Q: The target is a carboxylesterase from Asteroideae, possibly one domain of it: MDPSHDHIIKEIPGLIRLYKNDCYQKLGGTDTVPASTDPTIGVQSKDVVISPDTPLSARLYILKTANSNLRKLPLLVFYHGGAFIIDTAASPICHNILNLVASESNVVIVSVDYRTAPDHPVPTCFQDPWDAIKWVALHATGNGPEPWLN

The starting binder is a nanobody: QVQLVESGGGLVQAGGSLRLACIASGRTDSIIDMAWFRQAPGKEREFVAAIFWREGETYYGESVKGRFTISRDNAKNTVYLQMNRLKPEDTAVYFCAALLLFPLMPGVVLLELFWGQGTQVTVSS

Here is the predicted structure of the unmutated complex.
């Protein structure tokens, strides 16, 4: 008798497996890549903390060869997919796509790493996007905490 | 887009008060916050005050905290700046700004800042 087999309560294929003891296993969307500098396309990315206590973070993308005035607005705010359960801002798919978007559009991108279920139950995944928007909006003052956005 | 029209500037003696207003028209449903900035001759544009449109949360620059109050009237699409205990160093052109949010597709929004033409405030000693 396999006790671990008897502990599974529910599974959504490709997404998550729930166990009787409140444990869980995400079935995908856990691969990550580091923030990078791509000298071929001139895009630099870095990870920043929006709110250390929650936590809430983002990956920023900027075209480094943009003019010295560093026009920060308009900018894009991006929220990764994954049904509010899987993926992060560091996923390979998000990272690759946003490097290309930043290269082609020459706009600053804020890719929000919103907190996901089940560790952070709904409605956390809806509140985090608004908190990220407000954090970005404060940089319009010129005195925000992230120099890339000022 | 959005059009911002400032009013209420003028000449006032030190210690006096002025009230600025900024009326927004056009795509006002997209506004997430409104703000006042100022620029004195030969200086960089300086943040003065902001208010989040829906929640009403306010923020102030350190040089004006305690003297200036930002407020809003959502029904009139108007933001106000009450300026009390004015000092000669408050002399500047005051600009209204609005930050708009445009949803482009699921999971992607664009933030863009729009400016008014400015109104002169002069504080004589």
């Amino acid at each position: 008798m396999d006790p671990s087999h008897d502990h599974i309560i529910k599974e959504i294929p490709g997404l998550i497996r729930l166990y009787k003891n409140d444990c869980y296993q995400k079935l995908g969307g856990t691969d990550t890549v580091p923030a990078s500098t791509d000298p071929t396309i001139g895009v630099q990315s870095k990870d920043v903390v929006i709110s250390p206590d929650t936590p809430l973070s983002a990956r920023l993308y900027i075209l480094k060869t943009a003019n010295s005035n560093l026009r920060k607005l308009p900018l894009l705010v991006f929220y990764h997919g994954g049904a509010f359960i899987i993926d992060t801002a560091a996923s390979p798919i998000c990272h690759n796509i946003l490097n290309l978007v930043a290269s082609e559009s020459n706009v600053v991108i804020v890719s929000v790493d919103y907190r996901t279920a089940p560790d952070h139950p709904v409605p956390t995944c809806f509140q985090d996007p608004w908190d990220a928007i407000k954090w970005v909006a404060l940089h319009a003052t010129g005195n925000g905490p992230e120099p890339w956005l000022n | 887009q959005v059009q911002l029209v400032e009013s209420g500037g003028g000449l006032v003696q030190a210690g006096g008060s002025l009230r600025l207003a900024c009326i927004a028209s056009g795509r006002t449903d997209s506004i997430i916050d409104m703000a006042w900035f100022r620029q004195a001759p030969g200086k960089e544009r300086e943040f003065v005050a902001a208010i989040f449109w829906r929640e009403g949360e306010t923020y102030y620059g350190e040089s004006v905290k305690g003297r200036f109050t930002i407020s809003r009237d959502n029904a009139k699409n108007t933001v106000y700046l009450q300026m009390n205990r004015l000092k000669p160093e408050d002399t500047a052109v005051y600009f209204c700004a609005a930050l708009l949010l445009f949803p482009l597709m699921p999971g992607v929004v664009l933030l863009e800042l729009f400016w008014g033409q400015g109104t002169q405030v002069t504080v004589s000693s």

A: Every structure here is predicted, and each outcome is read from a computed interface score rather than measured.

Q: Numbering the nanobody sequentially, the first step is D33E in CDR1, where Asp33 only grazes the target's Ala137. What happens?

A: The score is essentially unchanged, so the starting design remains the parent sequence. Glu33 brushes target Ala137 and Thr141, but a longer acid apparently gains nothing here.

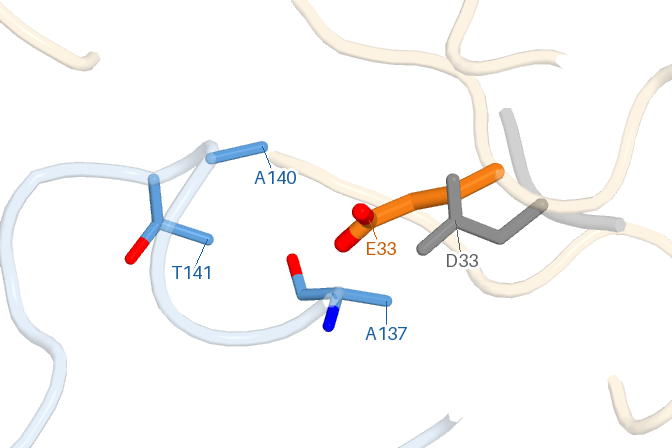
D33E beside target Ala137, Ala140 and Thr141, with the old side chain gray, the new one orange and target residues blue. Throughout, dashed lines are the polar contacts of just the one model drawn; the discussion ignores those that don't recur across predictions.

Q: What about D33L, replacing that same lightly touching aspartate?

A: This is superior by the score and becomes the parent sequence. Leu33 still only grazes target Ala137, so added contact does not explain it. Removing a charge beside a largely nonpolar helix face may help, which would also fit glutamate's lack of effect.

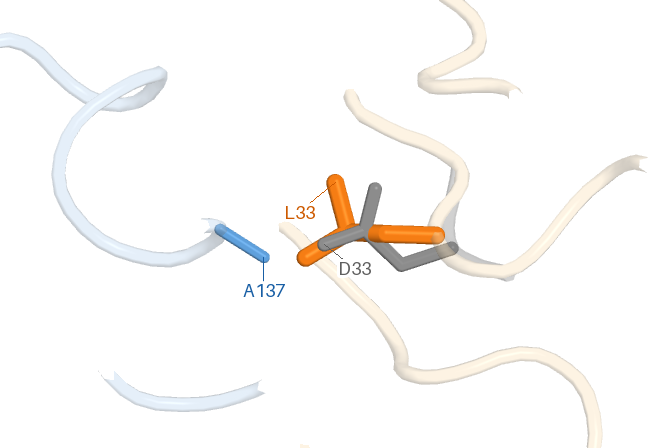
D33L beside target Ala137.

Q: Next is E55I+E112Y. Glu55 in CDR2 hydrogen-bonds to and rests against target Trp130, while Glu112 in CDR3 lies against target Pro74. How does it fare?

A: It is far inferior by the score, and the model cannot place the binder with confidence. Isoleucine cannot make a side-chain hydrogen bond, and tyrosine adds bulk, but either mutation could be responsible.

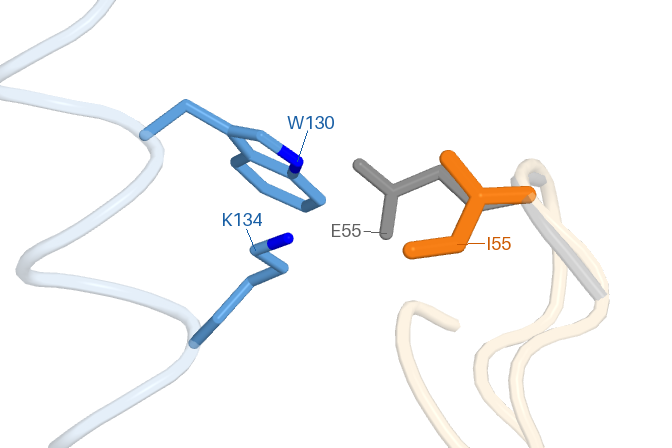
E55I near target Trp130 and Lys134, with the variant laid onto the earlier design's pose.

Q: In CDR3, Leu110 sits against target Pro74, Leu75 and Leu76. What does L110D do?

A: By the score, it is inferior. Asp110 keeps only Leu76. Although binder Val109 gains target Ile133, binder Leu99 and Leu113 lose Leu73, and Glu112 loses Pro74. A short, charged side chain probably suits this greasy stretch poorly and loosens its neighbors.

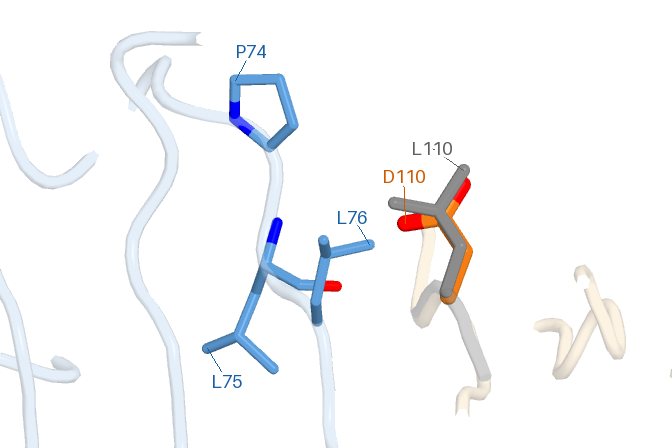
L110D with target Pro74, Leu75 and Leu76.

Q: And G107L+L113I, both in CDR3? Gly107 makes a backbone hydrogen bond with target Tyr79, and Leu113 contacts target Leu73.

A: The pair is about level by the score and is not kept. Leu107 preserves the bond and adds packing on Tyr79, while Ile113 still meets Leu73. Both mutations could be neutral, or their effects could cancel.

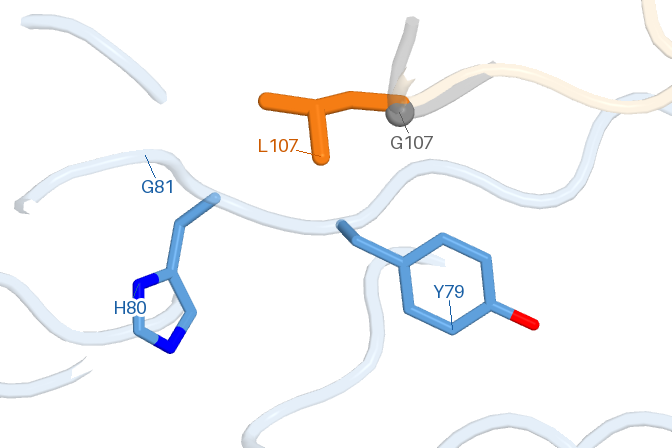
G107L near target Tyr79, His80 and Gly81.

Q: L99I+L101H is also in CDR3. Leu99 touches target Leu73 and Ala137, and Leu101 touches target Ile133. What is the result?

A: The variant is superior by the score, so both mutations join D33L in the parent sequence. Ile99 adds target Ala140 to its contacts, and His101 lies against Trp130 instead of Ile133. Binder Ile32 and Leu111 pick up Ile133, and Leu33 reaches Leu138. Some packing goes: binder Phe52 with Ala137, Glu55 with Trp130, and Val109 with Val77. The fit against the helix may be better overall, but neither mutation can be credited alone.

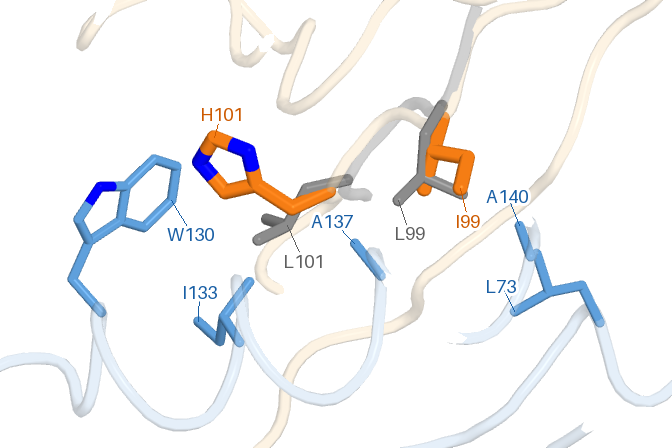
L99I+L101H among target Leu73, Trp130, Ile133, Ala137 and Ala140.

Q: Phe52 in CDR2 rests on target Lys134 and Leu138. How does F52W compare?

A: It is far inferior by the score, with no reliable binding arrangement predicted. Tryptophan's larger double ring may not fit where phenylalanine meets the helix.

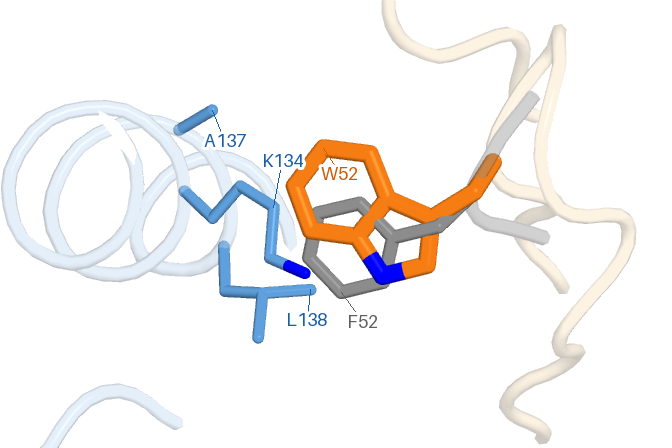
F52W near target Lys134, Ala137 and Leu138.

Q: Consider Y59R+L111F. Tyr59 in CDR2 contacts target Leu138. Leu111 in CDR3 bonds to the backbone of target Leu75 and nestles among Leu75, Val77, Ile133 and Val136.

A: The score marks this as far inferior, and the binder's placement becomes uncertain. Phenylalanine may crowd the hydrophobic pocket between strand and helix, while arginine brings charge next to Leu138. This step cannot separate the two.

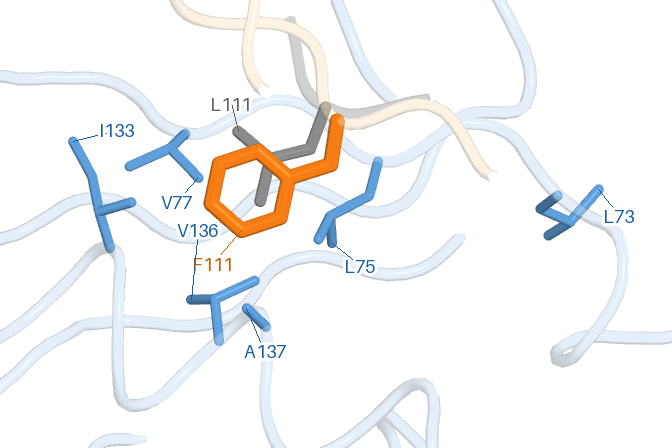
L111F among target Leu73, Leu75, Val77, Ile133, Val136 and Ala137.

Q: What of V109L+L110A? In CDR3, Val109 bonds to the backbone of target Val77 and touches Ile133, and Leu110 now rests on target Leu76.

A: That pair is inferior by the score. Leu109 keeps both interactions and adds target Tyr79, but Ala110 merely skims Leu75 and Leu76, and binder Leu33 loses Leu138. Reduced hydrophobic cover at 110 would fit the aspartate result, though Leu109 may contribute.

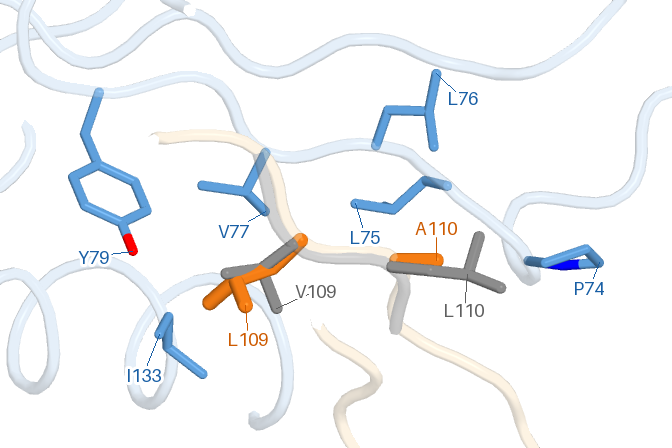
V109L+L110A with target Pro74, Leu75, Leu76, Val77, Tyr79 and Ile133.

Q: Leu104 in CDR3 has only glancing contact with target Leu76. What does L104I change?

A: The score hardly moves, and the parent sequence stays. Ile104 touches Leu76 just as lightly, so this peripheral position seems indifferent between the two isomers.

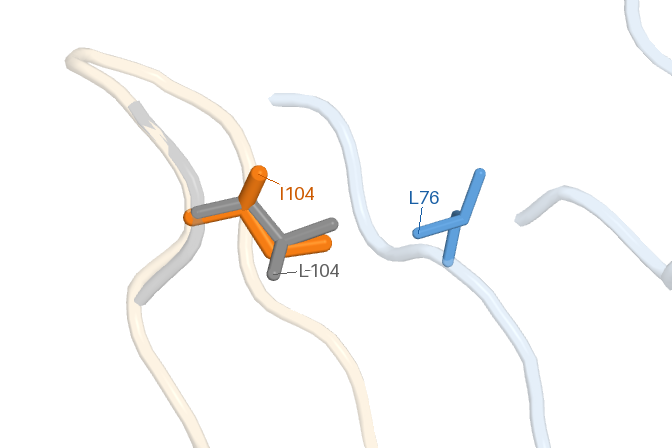
L104I beside target Leu76.

Q: Arg54 in CDR2 lies against target Trp130. What happens with R54S?

A: An inferior design results, by the score. Ser54 has no consistent target contact, binder Glu55 loses its hydrogen bond to Trp130, and Leu33 loses Leu138. Binder Met105 and Val109 gain contacts with Ala83 and Tyr79, respectively, without making up for it. Arginine's long side chain probably covers the tryptophan ring and helps position Glu55.

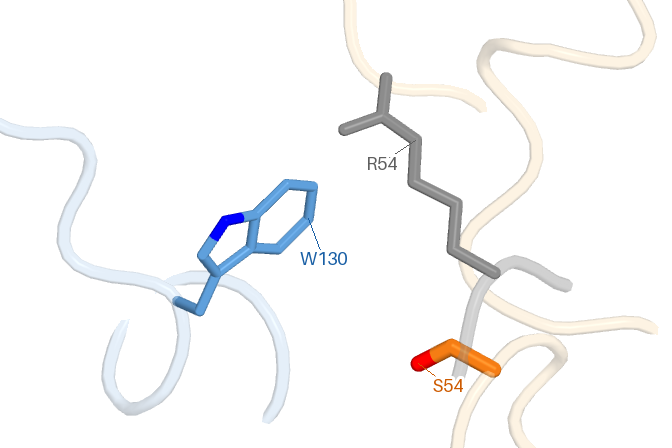
R54S beside target Trp130.

Q: Now G107F, at the glycine whose backbone bonds to target Tyr79?

A: It comes out inferior by the score. Phe107 retains the bond and adds packing on target Tyr79 and Phe84, so the contacts do not explain the decline. Glycine may allow a backbone shape that this loop prefers.

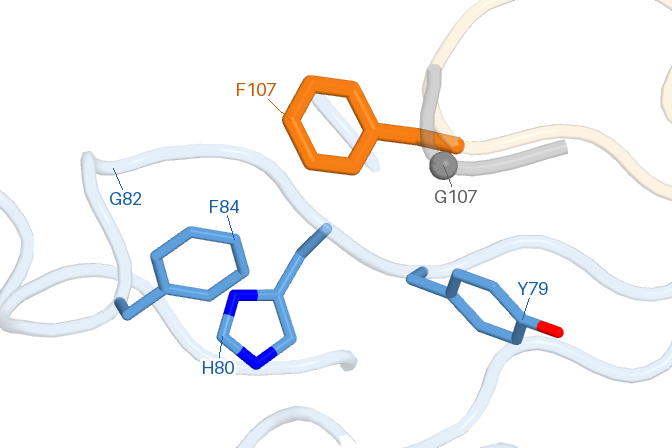
G107F near target Tyr79, His80, Gly82 and Phe84.

Q: R54H+Y59R changes the CDR2 residues lying on target Trp130 and Leu138, respectively. Where does it land?

A: By the score it is inferior to the parent sequence. His54 scarcely reaches Trp130, while Arg59 still contacts Leu138. Binder Ile32 gains Lys134 and Ala137, and Leu33 loses Leu138. Less cover on Trp130 would echo the serine result, although Y59R may share the cost. Since a pose survives with Arg59 here, L111F becomes the likelier cause of the earlier collapse.

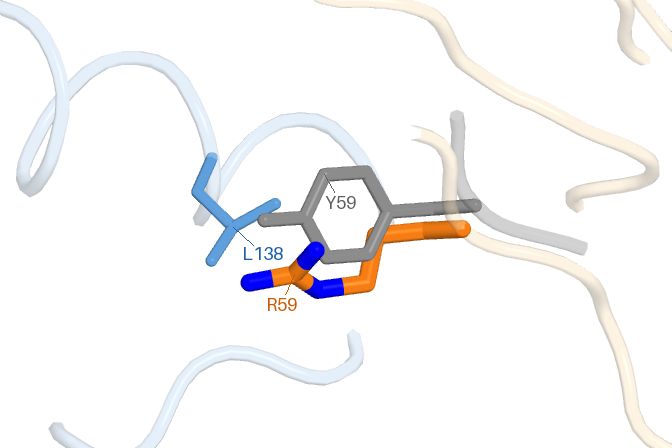
Y59R beside target Leu138.

Q: How about L104K+G107L, where Leu104 brushes target Leu76 and Gly107 pairs with the backbone of target Tyr79?

A: The combination is inferior by the score. Lys104 makes no lasting target contact, while Leu107 keeps the bond and leans on Tyr79. Either the charge near Leu76 or the loss of glycine could be the cause.

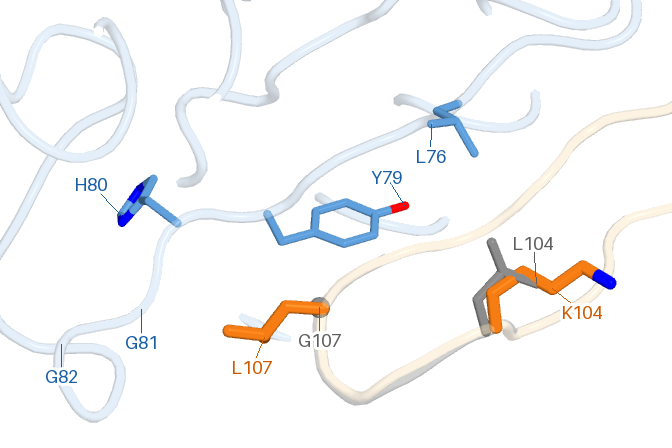
L104K+G107L near target Leu76, Tyr79, His80, Gly81 and Gly82.

Q: Val109 has its backbone bond to target Val77 and its side chain on target Ile133. What does V109P do?

A: It is far inferior by the score, and no dependable pose emerges. Proline lacks an amide hydrogen and restricts the backbone, so it probably disrupts the pairing of CDR3 with the target's strand.

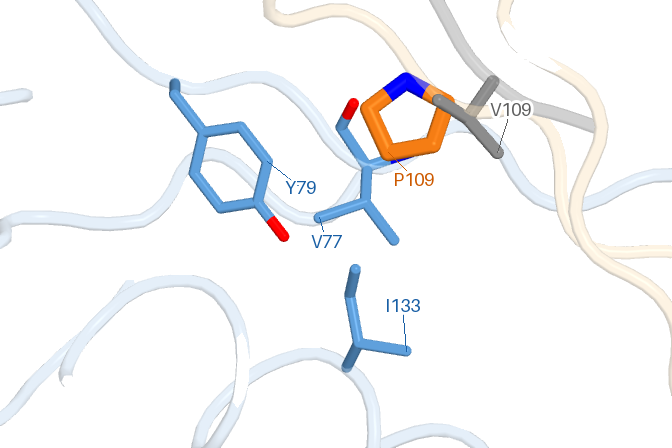
V109P near target Val77, Tyr79 and Ile133.

Q: Take I99L+P106K in CDR3. Ile99 contacts target Leu73, Ala137 and Ala140, and Pro106 grazes target Gly82 and Ala83.

A: The score rates this inferior. Leu99 loses Ala140, and Lys106 touches the same two residues just as faintly. Binder Ile32 also loses Trp130 and Ile133, and Leu33 loses Leu138. This is consistent with isoleucine fitting better at 99, but removing proline could also loosen the loop.

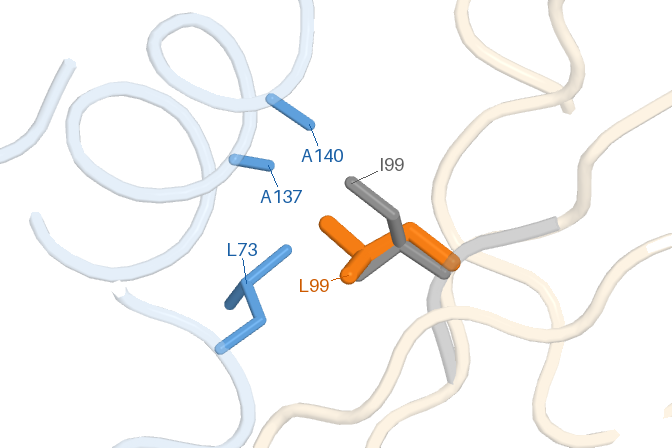
I99L with target Leu73, Ala137 and Ala140.

Q: And L104V+L111R? Leu104 skims target Leu76, while Leu111 bonds to target Leu75 and fills the pocket it forms with Val77, Ile133 and Val136.

A: This variant is far inferior by the score, and the binder shifts on the target. Arg111 keeps its backbone bond and packing with Leu75 but loses the other three residues, and Val104 has no stable contact. Binder Ile32 loses Trp130, Ile99 loses Leu73, and Glu112 loses Pro74. A charge at the hydrophobic pocket is the likeliest cause, though it is not isolated.

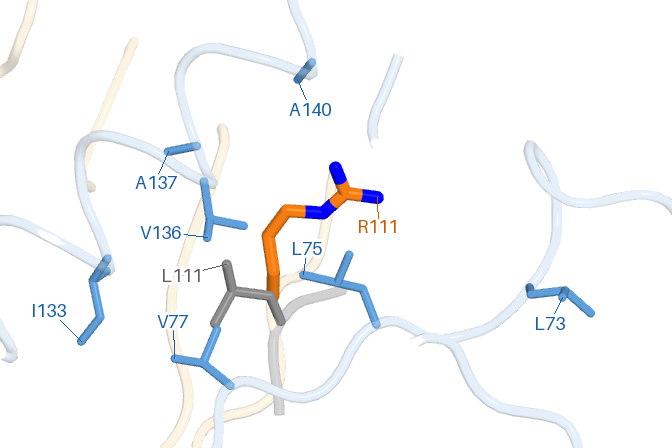
L111R among target Leu73, Leu75, Val77, Ile133, Val136, Ala137 and Ala140.

Q: What does G107L do alone, at the glycine bonded to target Tyr79?

A: It is inferior by the score, although Leu107 keeps the bond and packs against Tyr79. The contacts offer no explanation. As with phenylalanine, losing glycine's backbone freedom may cost more than the packing returns. The level result with G107L+L113I could reflect compensation by Ile113 or the different parent sequence at that step.

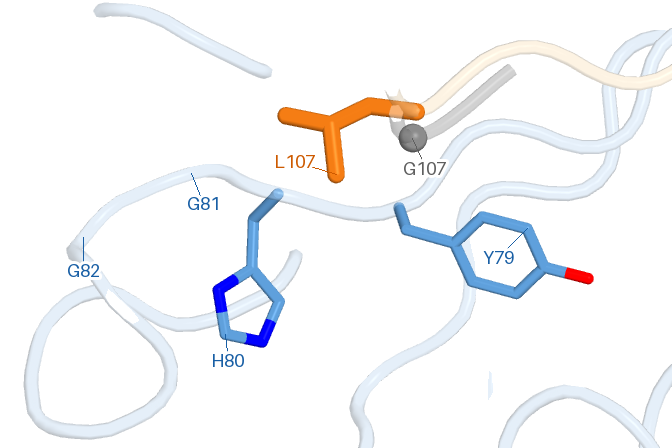
G107L near target Tyr79, His80, Gly81 and Gly82.

Q: Which design is best overall?

A: It carries D33L+L99I+L101H and is far superior to the start by the score, with a moderately confident predicted interface.

Its sequence is: QVQLVESGGGLVQAGGSLRLACIASGRTDSIILMAWFRQAPGKEREFVAAIFWREGETYYGESVKGRFTISRDNAKNTVYLQMNRLKPEDTAVYFCAAILHFPLMPGVVLLELFWGQGTQVTVSS

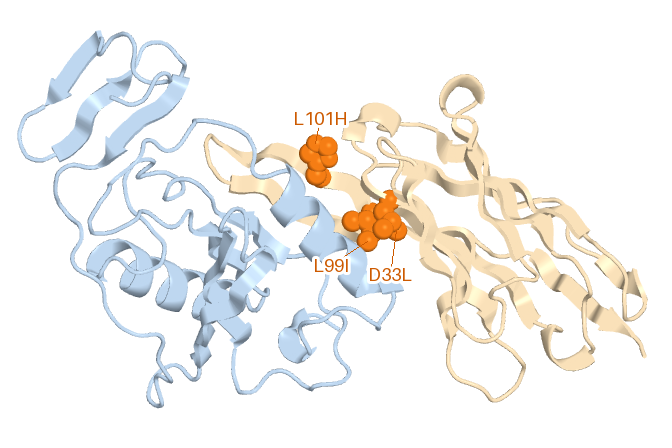
The whole final complex, with the target pale blue, the binder pale orange and side chains that differ from the start as orange spheres.

Q: What does this target want from a binder?

A: The predictions favor a CDR3 that runs along the target's strand, with backbone bonds from binder Gly107, Val109 and Leu111 to target Tyr79, Val77 and Leu75. Leucine suits the pocket at 111, and 110 appears to need a sizable hydrophobic side chain over target Leu76. Binder Val108, Glu112 and Leu113 meet target Phe78, Pro74 and Leu73.

On the target's helix, they favor leucine over an acid at binder position 33, and Ile99 together with His101. Binder Ile32, Arg54 and His101 surround target Trp130, while Glu55 hydrogen-bonds to it and forms a salt bridge with Lys134. Binder Phe52 and Tyr59 cover target Leu138, and framework Phe47 rests on Thr141.

The predictions disfavor proline at 109, aspartate at 110, tryptophan at 52, a short side chain at 54 and bulk at 107. Charge or an aromatic ring at 111 also looks unfavorable, though both appear only in paired mutations. Extra contact alone does not reliably improve the predicted interface.